Interviewer: What surface does the binder cover on this target, a DUF2383 domain-containing protein from Hyphomicrobiales?

Target: MAADSLKTLHTSLIDARNGYQEAAGDAETPALKTLFAEMIALKERDHAELHDALRRMGETPDESGSFMSTVHQTVIRVRSAVTGLGTNALPSFVSGEEQILSQYDEALKDCAGDAATAATLRQQRETLLAKIAQMKQLAA

Starting minibinder: MSFAEEIKSMSPDELQRLFEKLKKDGSPEAQEKKALIINEVASRYLKAKEPKKLKAFLKTAKNFNPFFMAYLLALVDKILQ

Predicted complex (target, then binder):
């Protein structure tokens, strides 16, 4: 159903925003700090637009994401063994973004009959593709 | 005995098999169990100084929470440098 795939994407955008917020504290270089700040802002804007789309569908958007206290404890544990992140970490983030790209594709298929939502999804997807390319260039 | 206590007695192979058994179950209960397994595996492999094994496990868990798993993999890659 269109609402289900859009909810999945919405949750993934919130998870990504939260992940970049955590990672920003680990960033070793100004270029990486700037990139992570840009990704935080992008995910904030994009998930808010999907919140509005879900509300128009009669849904009650869940803003908590899939984050759990156990997930946060795992992050803390692994991060305690690390001195920071350089640009060589970006391929892993690109992998996560490519999975979100697949979720955009699924949501576009399911929302084909909703022109306003489809237009929003296409614009967000195009912006994400540009950011993925930027991340890949910075990782090189 | 709680699930968190039960998994502490399991071998790494048993934990991997249990994670695979739960993999496609998206219920809140199964999601919490998967998160607990990931936390226990991370604890053990970091304590044992085996980050390569941790990386291998996290790759099998990618779909649990794709962005969170990507972040954890980035951290583990830094450990492996």
């Amino acid at each position: 159903m269109a609402a289900d795939s859009l909810k999945t994407l919405h949750t993934s955008l919130i998870d990504a925003r939260n992940g970049y917020q955590e990672a920003a504290g680990d960033a070793e270089t100004p270029a990486l700090k700037t990139l992570f700040a840009e990704m935080i802002a992008l995910k904030e804007r994009d998930h808010a637009e999907l919140h509005d789309a879900l509300r128009r569908m009669g849904e009650t958007p869940d803003e908590s994401g899939s984050f759990m206290s156990t997930v946060h404890q795992t992050v803390i544990r692994v991060r305690s063994a690390v001195t920071g992140l350089g640009t060589n970490a970006l391929p892993s983030f690109v992998s996560g973004e490519e999975q979100i790209l697949s979720q955009y594709d699924e949501a576009l298929k399911d929302c084909a009959g909703d022109a306003a939502t489809a237009a929003t999804l296409r614009q967000q997807r195009e912006t994400l593709l540009a950011k993925i390319a930027q991340m890949k260039q910075l990782a090189a | 005995m709680s699930f968190a206590e039960e998994i502490k007695s399991m071998s790494p192979d048993e934990l991997q098999r249990l994670f695979e058994k739960l993999k496609k179950d998206g219920s809140p209960e199964a999601q919490e169990k998967k998160a607990l397994i990931i936390n226990e595996v991370a604890s053990r492999y970091l304590k044992a100084k085996e980050p390569k094994k941790l990386k291998a496990f996290l790759k099998t868990a990618k779909n649990f929470n794709p962005f969170f798993m990507a972040y954890l993999l980035a951290l583990v890659d830094k450990i492996l440098q």

Designer: A mostly helical face, hydrophobic with polar edges. The binder meets it with helices 3 and 5 and nearby loops. All structures and outcomes here are computed, not measured.

Interviewer: Should I prioritize mutating the binder's Ala35 to Asn and Phe68 to Pro?

Designer: No particular reason; predicted binding is about unchanged. Asn35, in helix 3, still touches target Thr70. In helix 5, proline keeps target Val71 and trades Val75 for Phe67 and Thr70, so an aromatic ring seems optional there. The start remains our baseline.

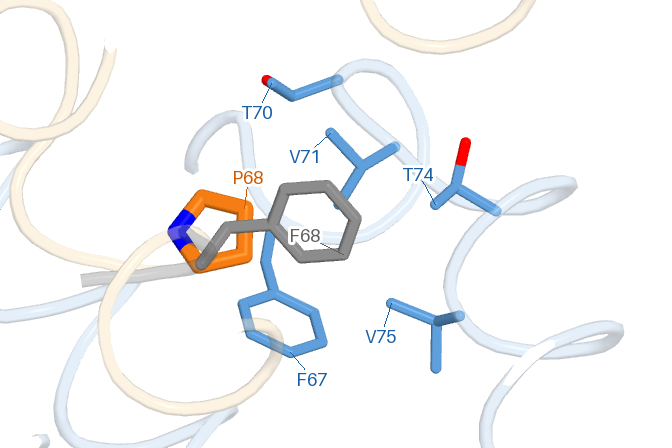
Phe68 to Pro near target Phe67, Thr70 and Val71, with the old side chain gray, the new orange and target residues blue. In every panel, a dashed line is a polar contact in that particular model; the discussion ignores those that don't recur across predictions.

Interviewer: Is the design with Phe67 to Ile and Leu73 to Ile predicted to bind better?

Designer: Yes, far better, and it becomes the baseline. Both sit in helix 5. Ile67 keeps the ring's contacts with target Ala16, Gly19, Tyr20, Phe93, Gly96 and Glu97, and adds Ile100. Ile73 settles against target Ser92, which leucine only grazed. Branched side chains may fit more snugly, though I can't divide the credit.

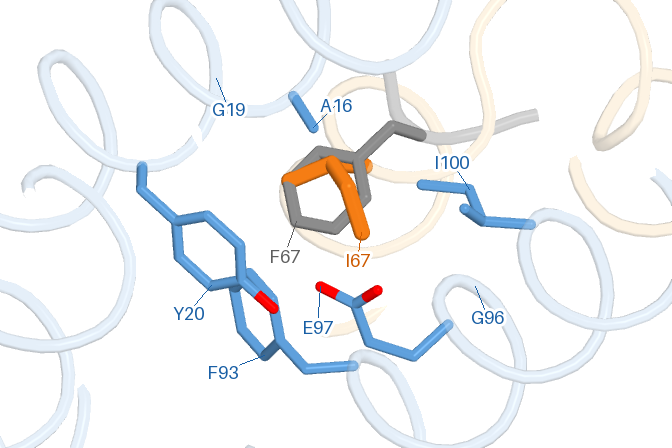
Phe67 to Ile among target Ala16, Tyr20, Phe93 and Ile100.

Interviewer: I'm worried Tyr71 to Leu with Val76 to Ala might wreck binding. Should I be?

Designer: No, the pair seems to leave predicted binding alone. In helix 5, Leu71 loses tyrosine's hydrogen bonds to target Glu22, Asp26 and Arg79 but still contacts Ala23, Val75 and Phe93, suggesting that hydrophobic packing matters more. Position 76 hardly reaches the target either way. The baseline stays.

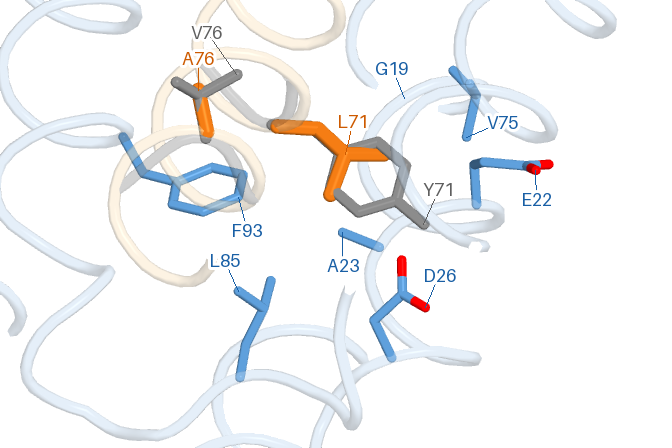
Tyr71 to Leu and Val76 to Ala, with target Asp26, Val75 and Phe93.

Interviewer: Should I prioritize Ile67 to Asn with Tyr71 to Glu?

Designer: No, predicted binding falls sharply. The complex has no reliable modelled arrangement, so I can't describe new contacts. Both original residues lay against target Phe93, and burying an amide and a charge there probably costs too much lost hydration.

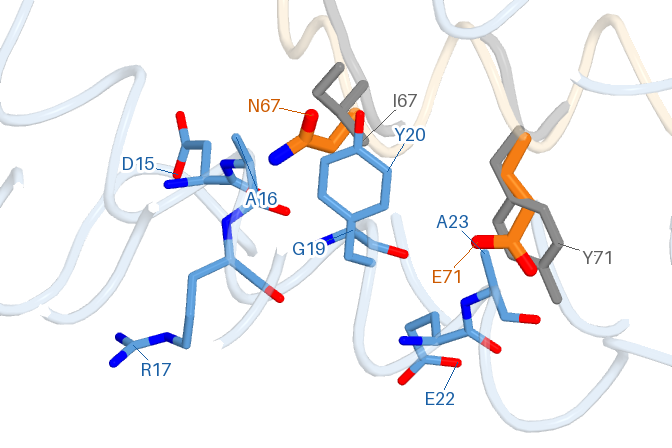
Ile67 to Asn and Tyr71 to Glu, laid onto the earlier design's pose near target Ala16, Tyr20 and Glu22.

Interviewer: Is Ala74 to Thr with Ile79 to Val predicted to be an improvement?

Designer: No, it's predicted to be far worse. Late in helix 5, Thr74 still touches target Ala89, while the shorter Val79 pulls back from target Ala81 and Val82. Binder Leu75 also loses target Leu85. Thinner packing and threonine's poorer fit in helices could both contribute.

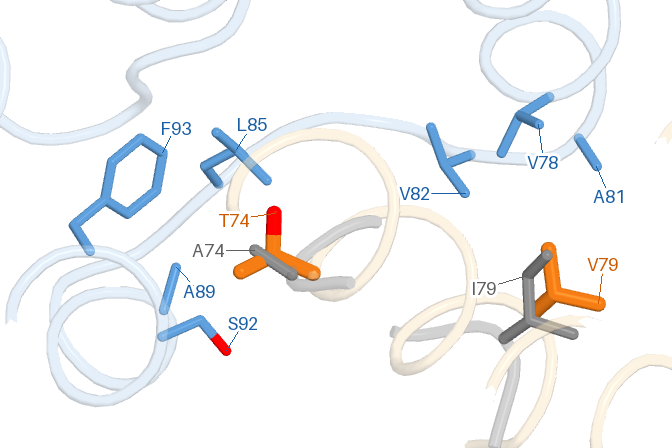
Ala74 to Thr and Ile79 to Val near target Ala81, Val82 and Ala89.

Interviewer: Should I worry about Asn39 to Leu with Ile67 to Val?

Designer: Yes, binding is predicted to worsen. In helix 3, Leu39 rests against target Thr70, Gln73 and Thr74, but can't make asparagine's hydrogen bonds to Thr74 and Arg77. Val67, one carbon shorter, loses target Gly19, Gly96, Glu97 and Ile100, probably underfilling the site. Either mutation could be responsible.

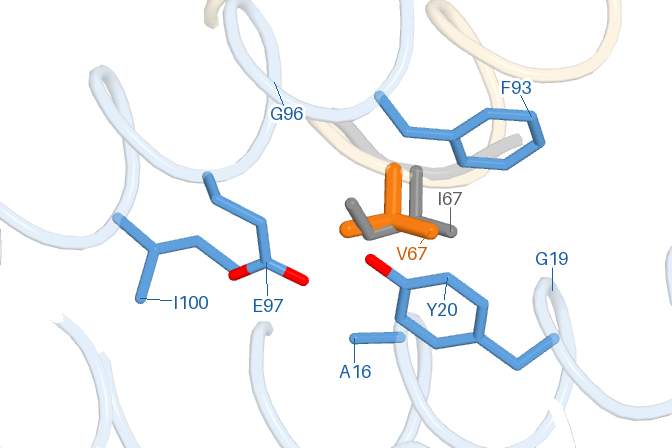
Ile67 to Val among target Ala16, Tyr20, Phe93 and Ile100.

Interviewer: Does Ile67 to Thr with Leu72 to Glu deserve priority?

Designer: No, predicted binding falls. Thr67 retains only target Ala16, Gly19 and Tyr20. Leu72, in helix 5, covered target Thr74, Val75 and Val78, whereas glutamate reaches just Val75. Both mutations put polar groups on largely nonpolar surface, a likely reason for the drop.

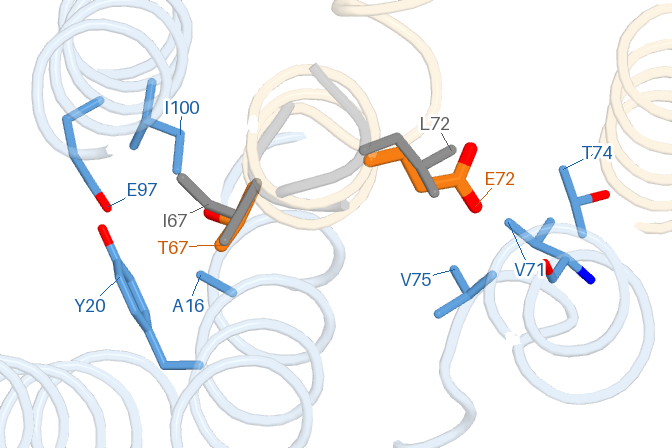
Ile67 to Thr and Leu72 to Glu near target Ala16, Tyr20 and Val75.

Interviewer: Is the design with Asn63 to Ser and Phe68 to Ile the better binder?

Designer: Yes, it's predicted better and becomes the baseline. Loop position 63 only brushes target Gln99, before and after. Ile68 keeps target Gly19, Glu22, Val71 and Val75, exchanging Asn18 for Phe67. That may be a better fit, but proline also reached target Phe67 without a gain, so that contact alone is no explanation.

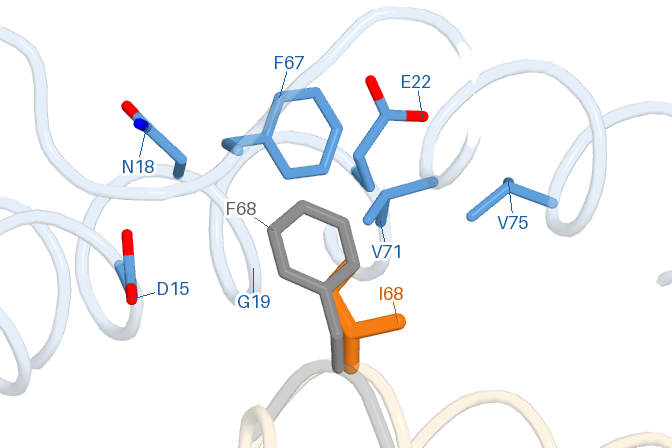
Phe68 to Ile among target Gly19, Glu22, Phe67 and Val71.

Interviewer: Could Leu46 to Ile with Val76 to Ile wreck binding?

Designer: No, predicted binding holds steady. Ile46, in helix 3, lies against target Arg77 and Val78 just as leucine did, and Ile76 remains at the fringe. Similar chemistry makes similar contacts, and the baseline stands.

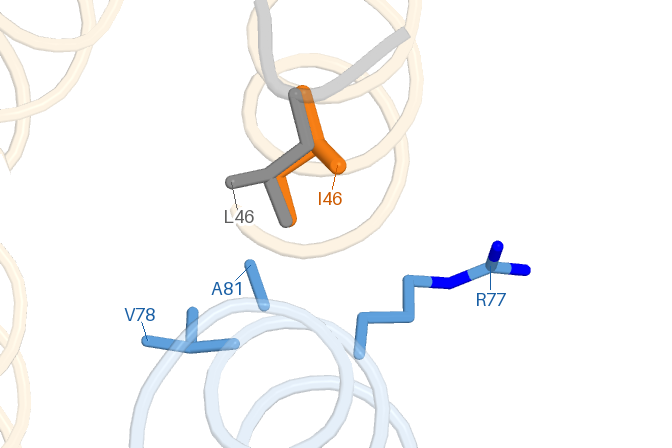
Leu46 to Ile beside target Arg77, Val78 and Ala81.

Interviewer: Should I prioritize Lys62 to Arg with Asn65 to Ser?

Designer: Yes, predicted binding rises, and this is the new baseline. Both lie in the loop before helix 5. Arg62 leans on target Gln99, giving up lysine's hydrogen bond to target Ser95. Ser65 hydrogen-bonds to target Asp15, which asparagine merely touched. A small hydroxyl suits that carboxylate and may help seat the loop, though neither mutation appears alone.

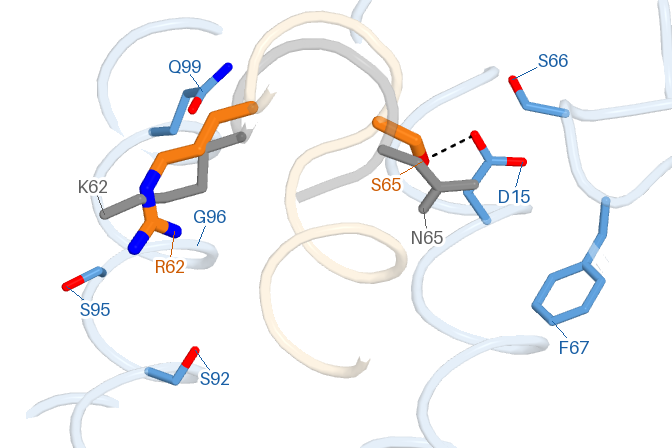
Lys62 to Arg and Asn65 to Ser near target Asp15, Ser95 and Gln99.

Interviewer: Is Ala70 to Ile with Lys78 to Glu predicted to bind better?

Designer: No, far worse. In helix 5, Ala70 touched target Phe93 and made a backbone hydrogen bond to Ser92. Isoleucine loses both and simply rests on target Ser92, perhaps too bulky for the gap. Glu78 keeps target Val82 but loses lysine's salt bridge to Glu28 and hydrogen bond to the Gly84 backbone.

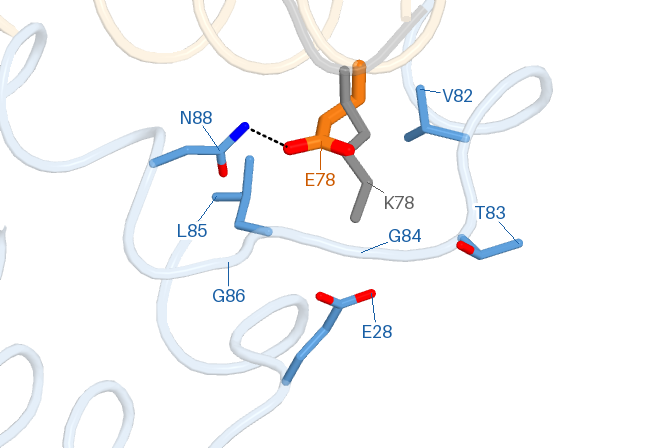
Lys78 to Glu near target Glu28, Val82 and Gly84.

Interviewer: I'm uneasy about Ala42 to Met with Ile68 to Leu. Should I be?

Designer: Yes, binding is expected to weaken. Met42, in helix 3, reaches target Thr74, which alanine only skimmed. Leu68 trades target Ser66 and Val71 for Gly19 and Met68. Binder Gln31 and Glu32 lose their hydrogen bonds to target Ser66 and Thr70, hinting that helix 3 shifts.

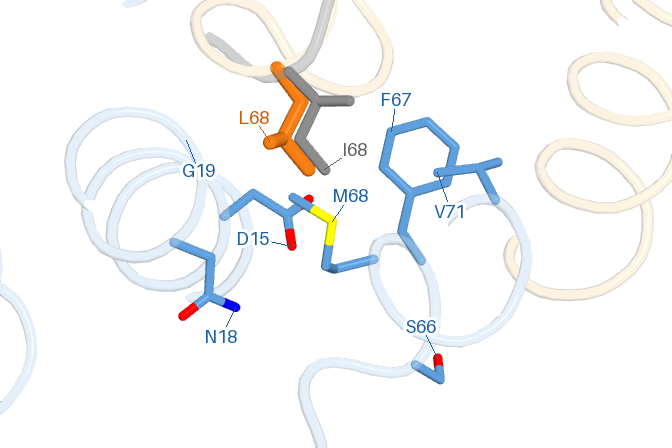
Ile68 to Leu among target Gly19, Ser66, Met68 and Val71.

Interviewer: Should I prioritize Arg62 to Asn with Lys78 to Glu?

Designer: No particular reason; predicted binding is comparable, so the baseline stays. Asn62 still touches target Gln99, and Glu78 again loses the links to target Glu28 and Gly84. The salt bridge therefore looks dispensable, which points to Ala70 to Ile as the likelier cause of the earlier drop.

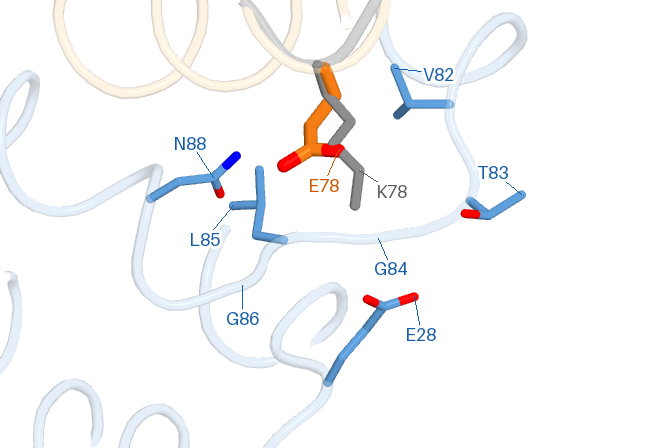
Lys78 to Glu beside target Glu28, Val82 and Gly84.

Interviewer: Is Ile38 to Val with Pro66 to Ser predicted to be better?

Designer: No, it's predicted worse. Position 38, in helix 3, is peripheral either way. At the start of helix 5, Ser66 gains a hydrogen bond to the target's Gly96 backbone but loses proline's contact with Ile100. Proline's rigid, nonpolar ring may be worth more than that bond.

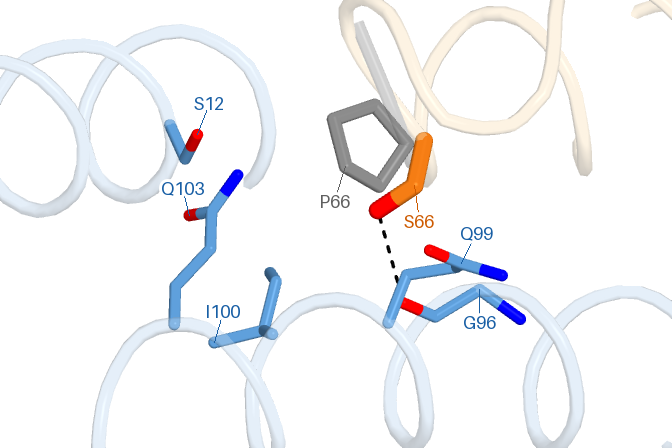
Pro66 to Ser near target Gly96, Gln99 and Ile100.

Interviewer: Should I worry about Pro66 to Glu with Ala70 to Gly?

Designer: Yes, predicted binding drops steeply. Glu66 keeps proline's neighbors and adds hydrogen bonds to target Ser12 and Gln103. Gly70, however, loses target Phe93 and the bond to Ser92. Both mutations add backbone flexibility, which may loosen helix 5.

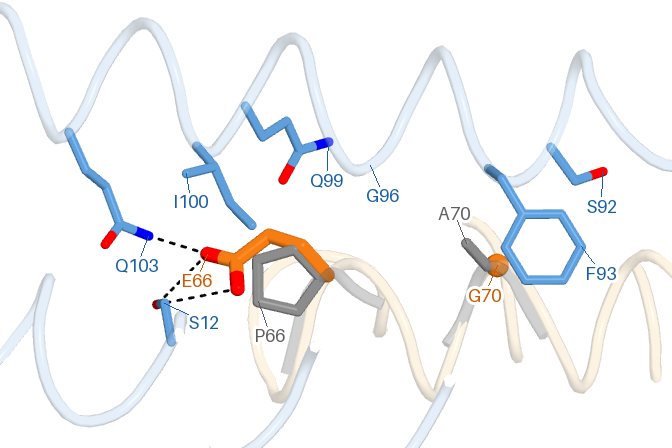
Pro66 to Glu and Ala70 to Gly near target Ser12, Ser92, Phe93 and Gln103.

Interviewer: Should I prioritize Ala42 to Glu with Ser63 to Ala?

Designer: No, predicted binding falls. Unlike alanine, Glu42 forms a salt bridge with target Arg77 and lies against Thr74 and Val78, while Ala63 stays peripheral. But binder Glu32 loses its bond to target Thr70, and binder Ser43 loses target Arg77. Methionine at 42 came with those same losses, so a long side chain may displace helix 3.

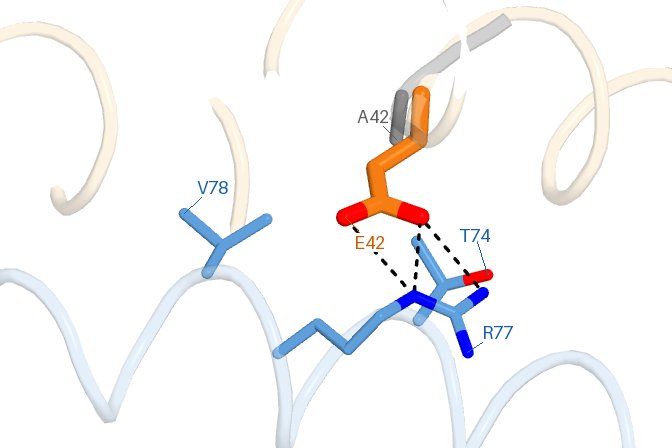
Ala42 to Glu beside target Thr74, Arg77 and Val78.

Interviewer: Which design comes out best overall?

Designer: The one carrying Lys62 to Arg, Asn63 to Ser, Asn65 to Ser, Phe67 to Ile, Phe68 to Ile and Leu73 to Ile. It's predicted to bind far better than the start, with a confidently modelled interface.

Final design: MSFAEEIKSMSPDELQRLFEKLKKDGSPEAQEKKALIINEVASRYLKAKEPKKLKAFLKTARSFSPIIMAYLIALVDKILQ

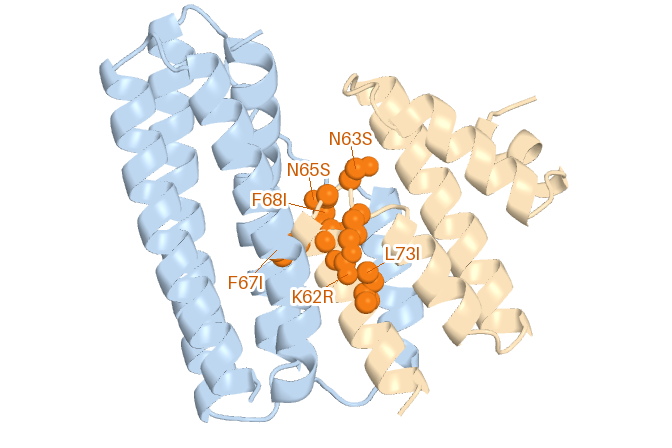
The whole final complex, with the target pale blue, the binder pale orange and side chains that differ from the start as orange spheres.

Interviewer: So what does this target want from a binder?

Designer: The predictions favor a hydrophobic helix 5 carrying the interface. That means isoleucine at 67 between target Tyr20, Phe93 and Ile100, with isoleucines at 68 and 73, and tyrosine or leucine at 71. Leu72, Leu75 and Ile79 cover the target's stretch from Val75 to Val82. Proline suits 66, and alanine suits 70 and 74.

At the edges, they favor Ser65 bonding to target Asp15, Asn39 bonding to target Thr74, and a small residue at 42. Positions 62, 76 and 78 look more forgiving.

Since the mutations came in pairs, each preference is an inference. Still, the predictions argue against polar groups at 67, 71 and 72, shorter side chains at 67 and 79, and either growing or shrinking Ala70. An added hydrogen bond or salt bridge doesn't reliably make up for disturbed packing.